# Side-chain replacements in a nanobody designed against UPF0102 protein AKN88_09370

The target is UPF0102 protein AKN88_09370 from Thiopseudomonas alkaliphila: MQPPNTRQLGQHYEVLAAQYLQRAGLALLQTNWSCRYGEIDLICGQDNLLIFVEVRFRRHHQWGGALESITALKQQKLTRSAQAFLQQHPHYQHLACRFDAVFISKMPDNSLDFNWIENAFGV

The starting binder is a nanobody (VHH): QVQLQESGGGLVQAGGSLRLSCAASGSIGDIAGMGWYRQAPGKQRELVAVIVGDIIAYADSVKGRFTISRDNAKNTVYLQMDSLRPEDTAVYYCNATIYDGKYYEYWGQGTQVTVSS

Modelled complex:
């Protein structure tokens, strides 16, 4: 049985990441929001903070390089997509914004490791 | 340990319907999510539908035709498959994510669905 590739697994692990973040106290505002510049996996809120979240799944745990997998091109697309989101949702325009990442890795004991990186990149 | 048992597969004509079930048993604690994947011969396994908490997601290829639902009392997830097409032919696998201090992922053995023209 071939394992699914990262794209085919994306929605599953995005929804798991959403629940993980909700348990940590974030409010889930949107999932898989799309515009002509790209897609934002999760959009969350906390107090007066709007948080755009990139979710990545890796089949095998790695010690490093997780954050480097979010390329400069992807960061640019995420930033432009966040700007488009704010233009379409004026109610959120007064909020401070942040970009986070959640990396999910499959561990040998069949558990999932969640590594939530706040402020994964600057804008 | 958790065991997942799929049932409800079989042979059906195009345009027909099937309902799949997947019951979780064992040390099932807190089921964070359950869902369905499928794999046709020589193809990669793909997501069909998933429920995690109150969030439901479907693959684009099945939206409007398939409906996922869950019976928490029975620790069972269902996939109602309507308007079946030959391209839906695959082994359908149940997946469950269990929270017990960590998230643990489990897979069923699969149930065959064959849609004839």
């Amino acid at each position: 049985m071939q394992p699914p590739n990262t794209r085919q697994l994306g929605q599953h692990y995005e929804v798991l990441a959403a629940q993980y973040l909700q348990r940590a106290g974030l409010a889930l505002l949107q999932t898989n929001w799309s515009c002509r510049y790209g897609e934002i996996d999760l959009i969350c809120g906390q107090d007066n903070l709007l948080i755009f979240v990139e979710v990545r799944f890796r089949r095998h745990h790695q010690w490093g390089g997780a954050l480097e997998s979010i390329t400069a091109l992807k960061q640019q697309k995420l930033t432009r997509s966040a700007q488009a989101f704010l233009q379409q949702h004026p109610h959120y325009q007064h909020l401070a914004c942040r970009f986070d990442a959640v990396f999910i890795s499959k561990m040998p004991d069949n558990s999932l490791d969640f590594n939530w990186i706040e402020n994964a990149f600057g804008v | 340990q958790v065991q997942l048992q799929e049932s409800g597969g079989g042979l059906v004509q195009a345009g027909g319907s099937l309902r799949l079930s997947c019951a979780a048993s064992g040390s099932i604690g807190d089921i964070a999510g359950m869902g369905w994947y499928r794999q046709a011969p020589g193809k990669q396994r793909e997501l069909v539908a998933v429920i995690v908490g109150d969030i439901i997601a479907y693959a684009d290829s099945v939206k409007g035709r398939f409906t996922i639902s869950r019976d928490n009392a029975k620790n069972t997830v269902y996939l109602q498959m309507d308007s079946l097409r030959p391209e839906d032919t695959a082994v359908y696998y149940c997946n469950a994510t269990i929270y017990d201090g960590k998230y643990y992922e489990y897979w069923g053995q699969g149930t065959q669905v064959t849609v004839s023209s």

The site combines a helical face of the target, running from Arg7 to Arg23, with a region of strands and loop between Lys106 and Phe114. The binder's framework and CDR2 lie along the helix, CDR1 meets its far end, and CDR3 reaches the strands. Both chains are numbered sequentially, without an antibody numbering scheme. All structures and effects on binding are computed, not measured, and may be mistaken.

## Asp30Trp and Tyr103Leu

The first mutant combines Asp30Trp in CDR1 with Tyr103Leu in CDR3 and ranks far worse than the starting design. Binder Asp30 originally forms a salt bridge with target Arg23, while binder Tyr103 rests against target Leu112 and Phe114. The replacements remove a charge and an aromatic contact, but the mutant cannot be placed reliably, so either loss could be responsible.

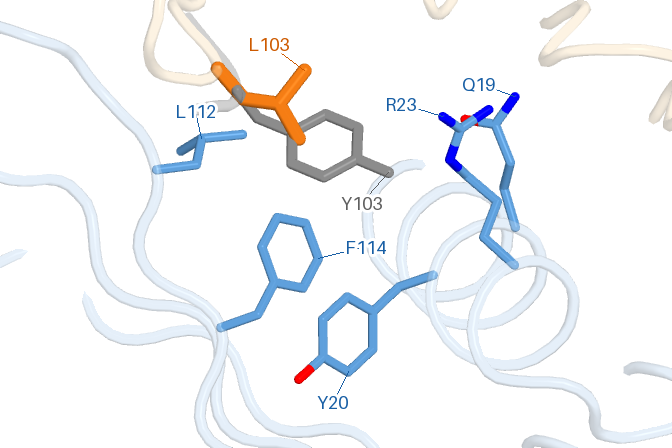
Tyr103Leu, with the old side chain in gray, the new one in orange, and target residues including Leu112 and Phe114 in blue. The close-ups each come from a single predicted structure, whose polar contacts are dashed; the description keeps to bonds found in a majority of the models.

## Lys102Arg

Lys102Arg in CDR3 leaves the ranking about the same and is not kept. Arginine preserves the salt bridge to target Asp109 and hydrogen-bonds to target Ser111, where lysine simply packs. Either positive side chain appears adequate.

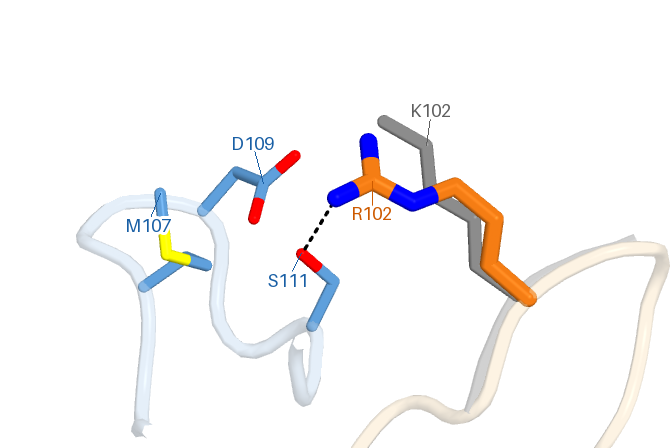
Lys102Arg beside target Met107, Asp109 and Ser111.

## Ile55Leu

With Ile55Leu in CDR2, the binder ranks better and becomes the best design so far. Both isomers touch target Val15 and Leu28, so the contacts do not explain the gain. Branching farther from the backbone may suit this hydrophobic patch.

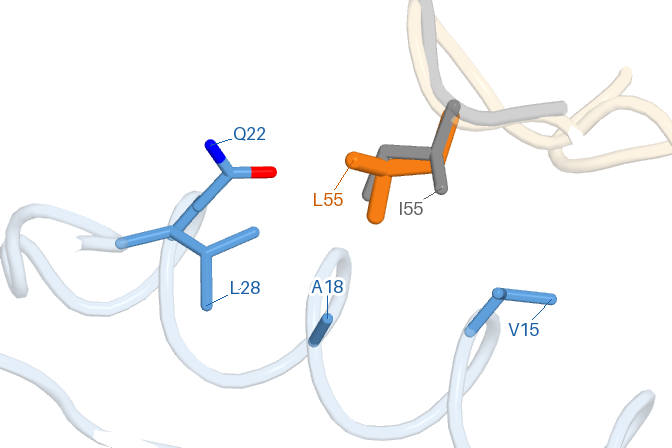
Ile55Leu among target Val15, Ala18, Gln22 and Leu28.

## Ala32Leu and Glu105Lys

Predicted binding is far weaker when Ala32Leu in CDR1 accompanies Glu105Lys in CDR3. Binder Glu105 normally hydrogen-bonds to target Tyr13 and pairs with target Lys106, and the backbone of binder Ala32 bonds to target Gln19. No dependable binding arrangement emerges for the mutant. Repulsion between the lysines is plausible, although crowding by leucine cannot be excluded.

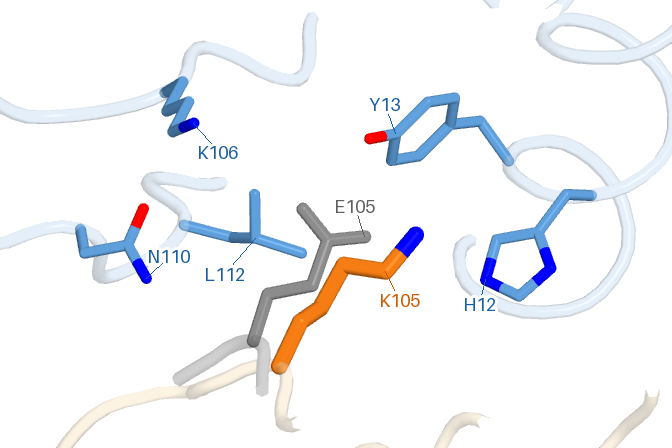
Glu105Lys near target Tyr13, Lys106 and Asn110.

## Val50Ser

Val50Ser in CDR2 underperforms severely in silico. Valine sits against target His12, whereas serine makes no lasting contact. The small polar side chain probably withdraws nonpolar support from the histidine ring.

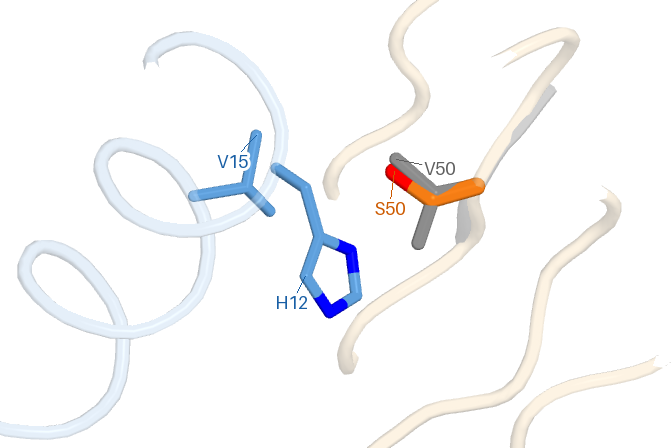
Val50Ser facing target His12 and Val15.

## Tyr106Val

The CDR3 replacement Tyr106Val is expected to hurt binding. Tyrosine only grazes target Asn110, and valine loses steady contact, although binder Glu105 gains packing against target Tyr13. These changes explain little; the ring may instead support the loop's shape.

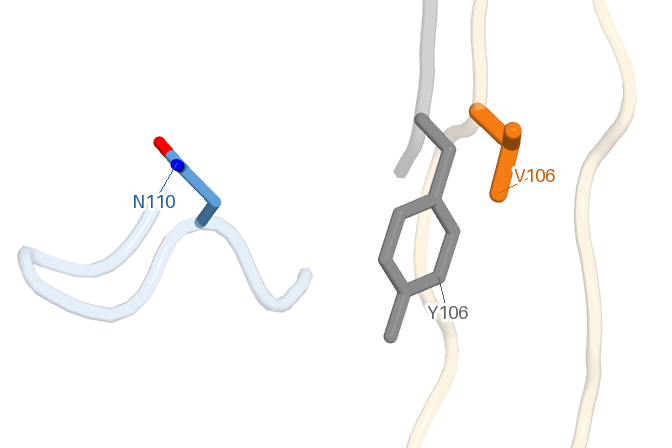
Tyr106Val near target Asn110.

## Tyr99Phe

Tyr99Phe in CDR3 is about level by the score and is not adopted. Without the hydroxyl, packing against target Arg23 fades to a light touch, while binder Glu105 gains contact with target Leu112. The hydroxyl seems dispensable.

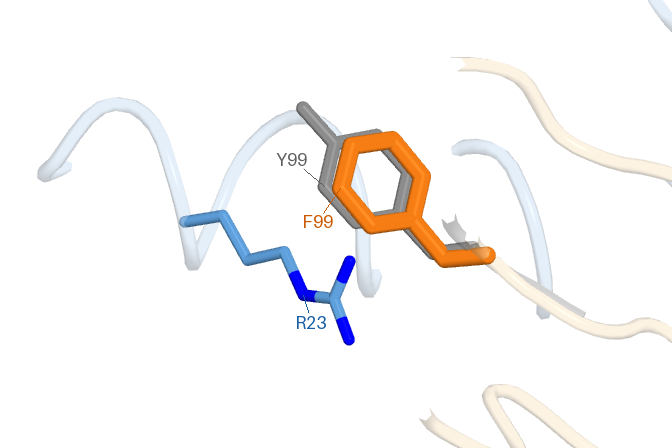
Tyr99Phe beside target Arg23.

## Ala57Glu

Ala57Glu in CDR2 ranks worse. Where alanine merely brushes target Val15, glutamate presses against it and hydrogen-bonds to target Thr31. However, binder Ala32, Val50 and Val52 lose their respective contacts with target Gln19, His12 and Leu16. Despite new contacts elsewhere, the longer, charged side chain appears to disturb the fit along the helix.

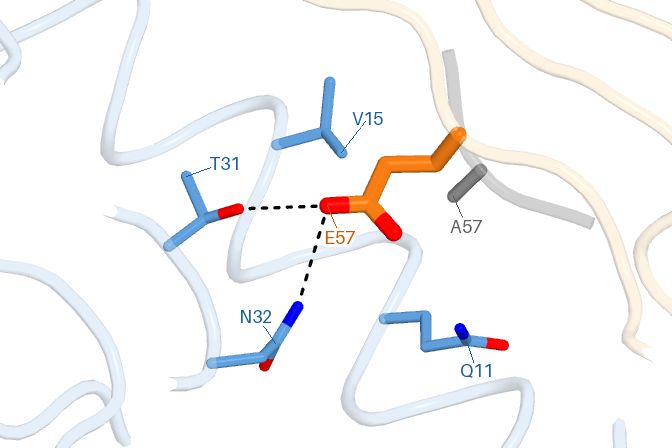
Ala57Glu with target Gln11, Val15 and Thr31.

## Tyr103Asp

Predicted binding weakens with Tyr103Asp in CDR3. Aspartate keeps the backbone hydrogen bond to target Leu112 and forms a salt bridge with target Arg23, but binder Asp30 loses its own bridge to that arginine. The mutant seemingly gives up an aromatic ring only to relocate an existing charge pair.

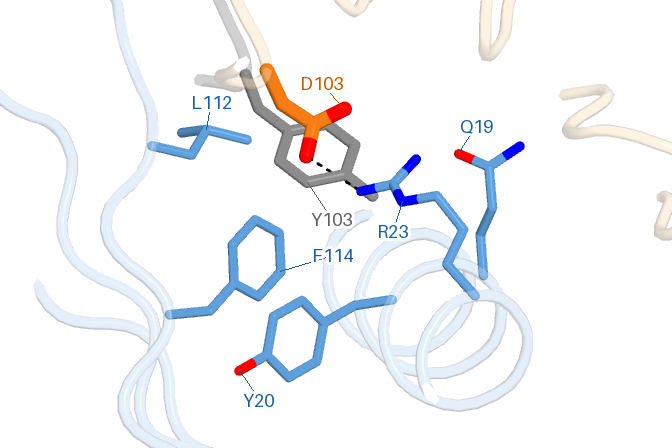
Tyr103Asp among target Arg23, Leu112 and Phe114.

## Lys102Arg and Tyr104Arg

Together, Lys102Arg and Tyr104Arg in CDR3 make no appreciable difference in silico. The salt bridge to target Asp109 passes from binder position 102 to 104, and both still touch target Ser111, suggesting an even exchange. The best design so far still carries only Ile55Leu.

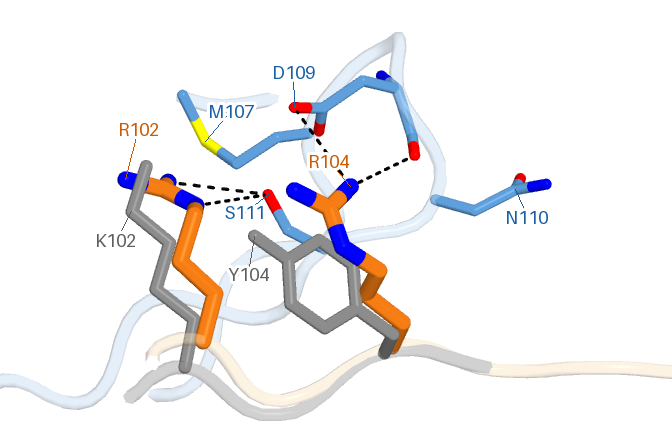
Lys102Arg and Tyr104Arg near target Asp109, Asn110 and Ser111.

## Val52Tyr and Asn95Tyr

The mutant with Val52Tyr in CDR2 and Asn95Tyr in CDR3 ranks far better, and both replacements are carried forward. Binder Tyr52 retains valine's contacts with target Val15, Leu16 and Gln19 while adding packing and a hydrogen bond to target His12. Binder Tyr95 lies against the same histidine, which asparagine scarcely reaches.

Enclosing this polar aromatic ring with tyrosines plausibly explains the joint gain. Farther away, binder Asp60 acquires a salt bridge with target Arg7, and binder Tyr103 takes over from Thr97 against target Leu16.

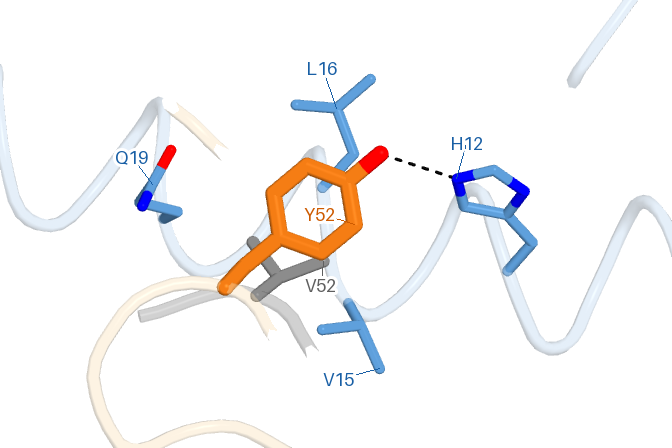
Val52Tyr against target His12, Val15, Leu16 and Gln19.

## Gly53Leu and Tyr99Val

Gly53Leu in CDR2 with Tyr99Val in CDR3 is greatly inferior by the score. The original residues hardly engage the target, whereas leucine meets target Gln22 and valine meets target Arg23. The binder shifts, however, and loses framework contacts with target Gln8 as well as its Val50 contact with target His12. Bulk at position 53 may displace it, though neither replacement is tested alone.

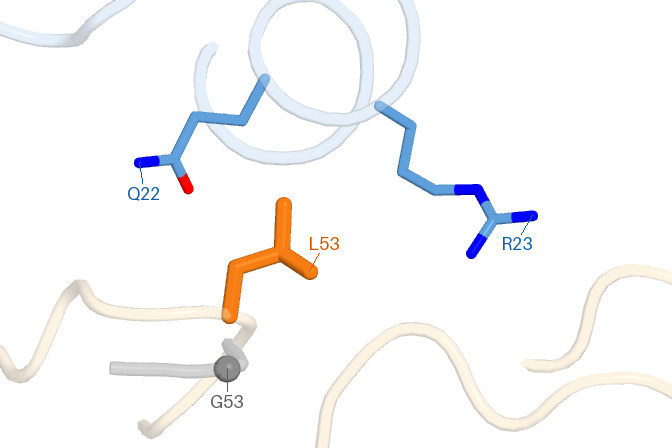
Gly53Leu near target Gln22 and Arg23, with the old binder superimposed on the new pose.

## Tyr58Phe and Glu105Leu

Combining Tyr58Phe in CDR2 with Glu105Leu in CDR3 makes predicted binding much weaker. Binder position 58 stays marginal to the interface. Leucine fits against target Lys106, Asn110 and Leu112, but cannot reproduce glutamate's salt bridge to target Lys106 or hydrogen bond to target Tyr13. That polar loss is the likelier cause.

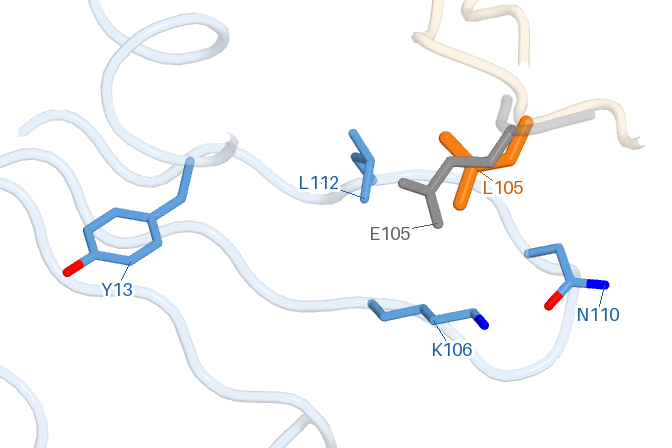
Glu105Leu among target Tyr13, Lys106, Asn110 and Leu112.

## Gly53Asp and Tyr58Arg

The CDR2 pair Gly53Asp and Tyr58Arg outperforms the best design so far in silico, and both are retained. Aspartate turns a faint contact with target Gln19 into a hydrogen bond, and binder Ala57 gains packing against target Val15. Arginine, like tyrosine, only skims target Gln11. The contacts point toward aspartate, but the credit belongs to the pair.

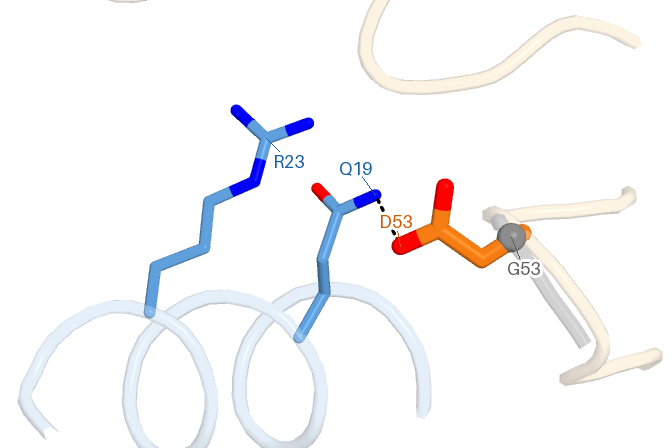
Gly53Asp beside target Gln19 and Arg23.

## Tyr95Asn

Tyr95Asn, which restores the original CDR3 residue, ranks worse. Its contact with target His12 dwindles, and some packing against target Val15 and Leu16 is lost elsewhere. A new salt bridge from binder Asp53 to target Arg23 evidently does not compensate. This single replacement supports a contribution from Tyr95 itself.

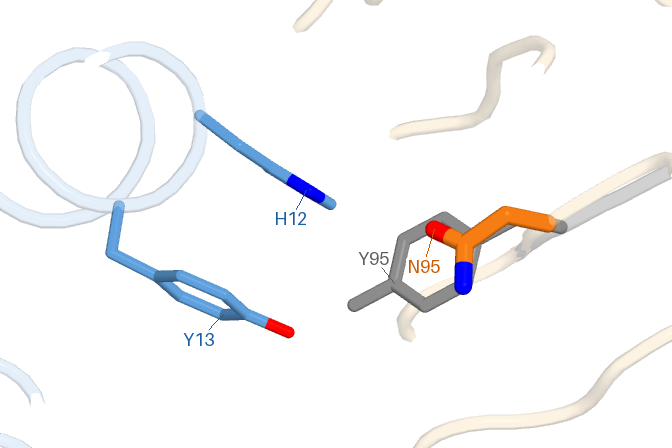
Tyr95Asn facing target His12 and Tyr13.

## Tyr95Asn and Tyr103Phe

Pairing Tyr95Asn with Tyr103Phe is expected to hurt binding substantially. Phenylalanine keeps the strand contacts but leaves target Leu16 for Gln19, Tyr20 and Arg23. Target His12 loses packing from binder positions 50 and 95 and its hydrogen bond with binder Tyr52. The drop exceeds that of Tyr95Asn alone, suggesting that the hydroxyl at 103 matters, at least in this background.

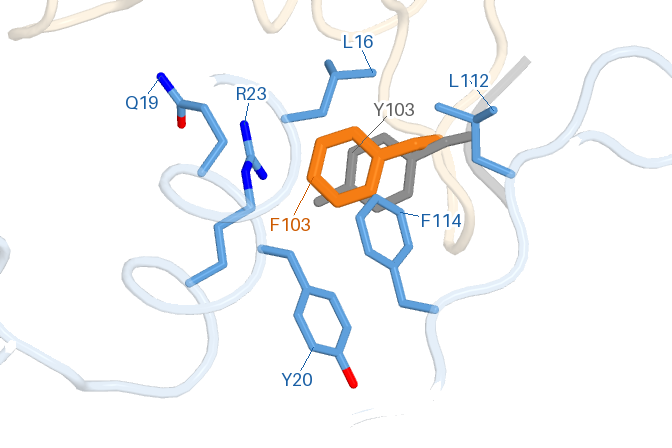
Tyr103Phe among target Leu16, Tyr20, Arg23, Leu112 and Phe114.

## Leu55Trp and Ala57Tyr

Leu55Trp with Ala57Tyr in CDR2 underperforms in silico. Tryptophan keeps leucine's contacts and extends to target Gln22 and Thr31, while tyrosine touches target Val15 but loses Gln11. Binder Ala32, Leu47 and Val50 lose their respective contacts with target Gln19, Gln8 and His12. The large rings may gain local surface at the expense of the overall fit.

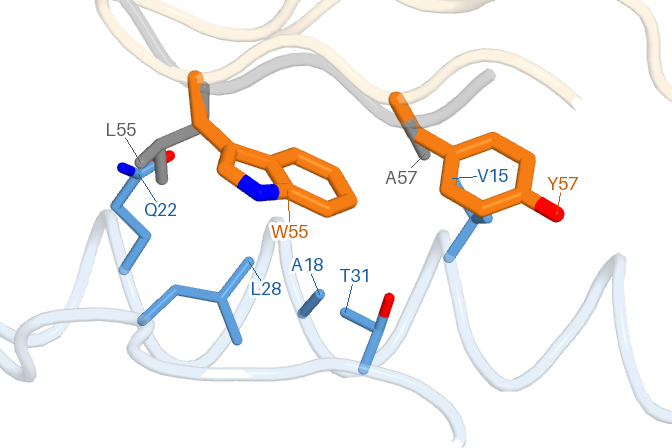
Leu55Trp and Ala57Tyr near target Val15, Gln22, Leu28 and Thr31, with the old binder superimposed on the new pose.

## Asp30Glu and Tyr95Asn

Asp30Glu in CDR1 together with Tyr95Asn is inferior by the score. Glutamate maintains the salt bridge to target Arg23, while asparagine again makes little contact with target His12. The outcome resembles that of Tyr95Asn alone, so the longer acid may be tolerated.

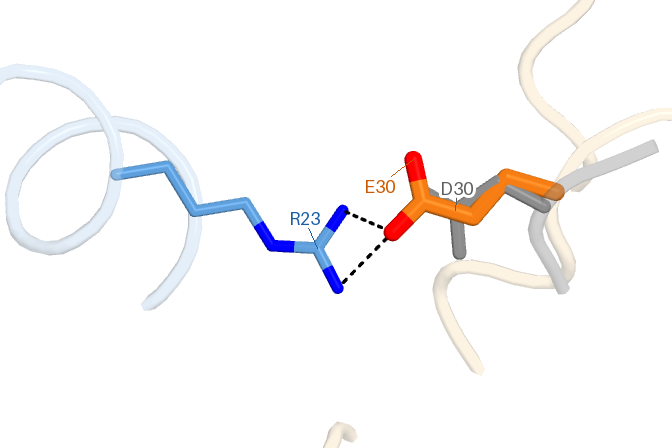
Asp30Glu beside target Arg23.

## Val52Tyr, Gly53Asp, Ile55Leu, Tyr58Arg and Asn95Tyr together

The best design overall carries these five replacements, ranks far better than the start, and has a confidently predicted interface.

Its sequence is: QVQLQESGGGLVQAGGSLRLSCAASGSIGDIAGMGWYRQAPGKQRELVAVIYDDLIARADSVKGRFTISRDNAKNTVYLQMDSLRPEDTAVYYCYATIYDGKYYEYWGQGTQVTVSS

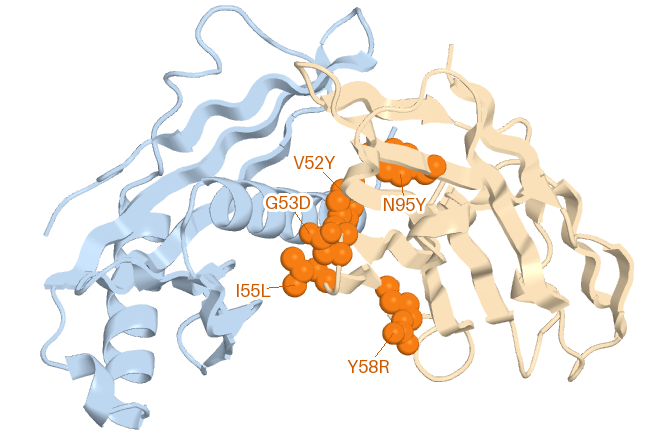
The whole complex, with the target in pale blue, the binder in pale orange, and side chains that differ from the start as orange spheres.

The predictions favor a binder that surrounds target His12, with nonpolar valine at position 50 and tyrosines at 52 and 95. Along the same helix, they favor leucine at binder position 55 against target Val15, Ala18 and Leu28, small alanine at 57, and hydrogen-bonding aspartate at 53, whose benefit is seen only alongside binder Arg58.

Around this center, the preferred design keeps an acid at binder position 30 for target Arg23, tyrosine at 103 for target Leu16, Leu112 and Phe114, and glutamate at 105 for target Tyr13 and Lys106. Either lysine or arginine at 102 serves target Asp109.

The predictions disfavor serine at binder position 50, valine at 106, asparagine at 95, and acids at 57 or 103. Paired replacements also argue, less directly, against removing the acid at 105, adding hydrophobic bulk at 53, or placing large rings at 55 and 57. Above all, they disfavor new contacts that come at the cost of the packing around target His12.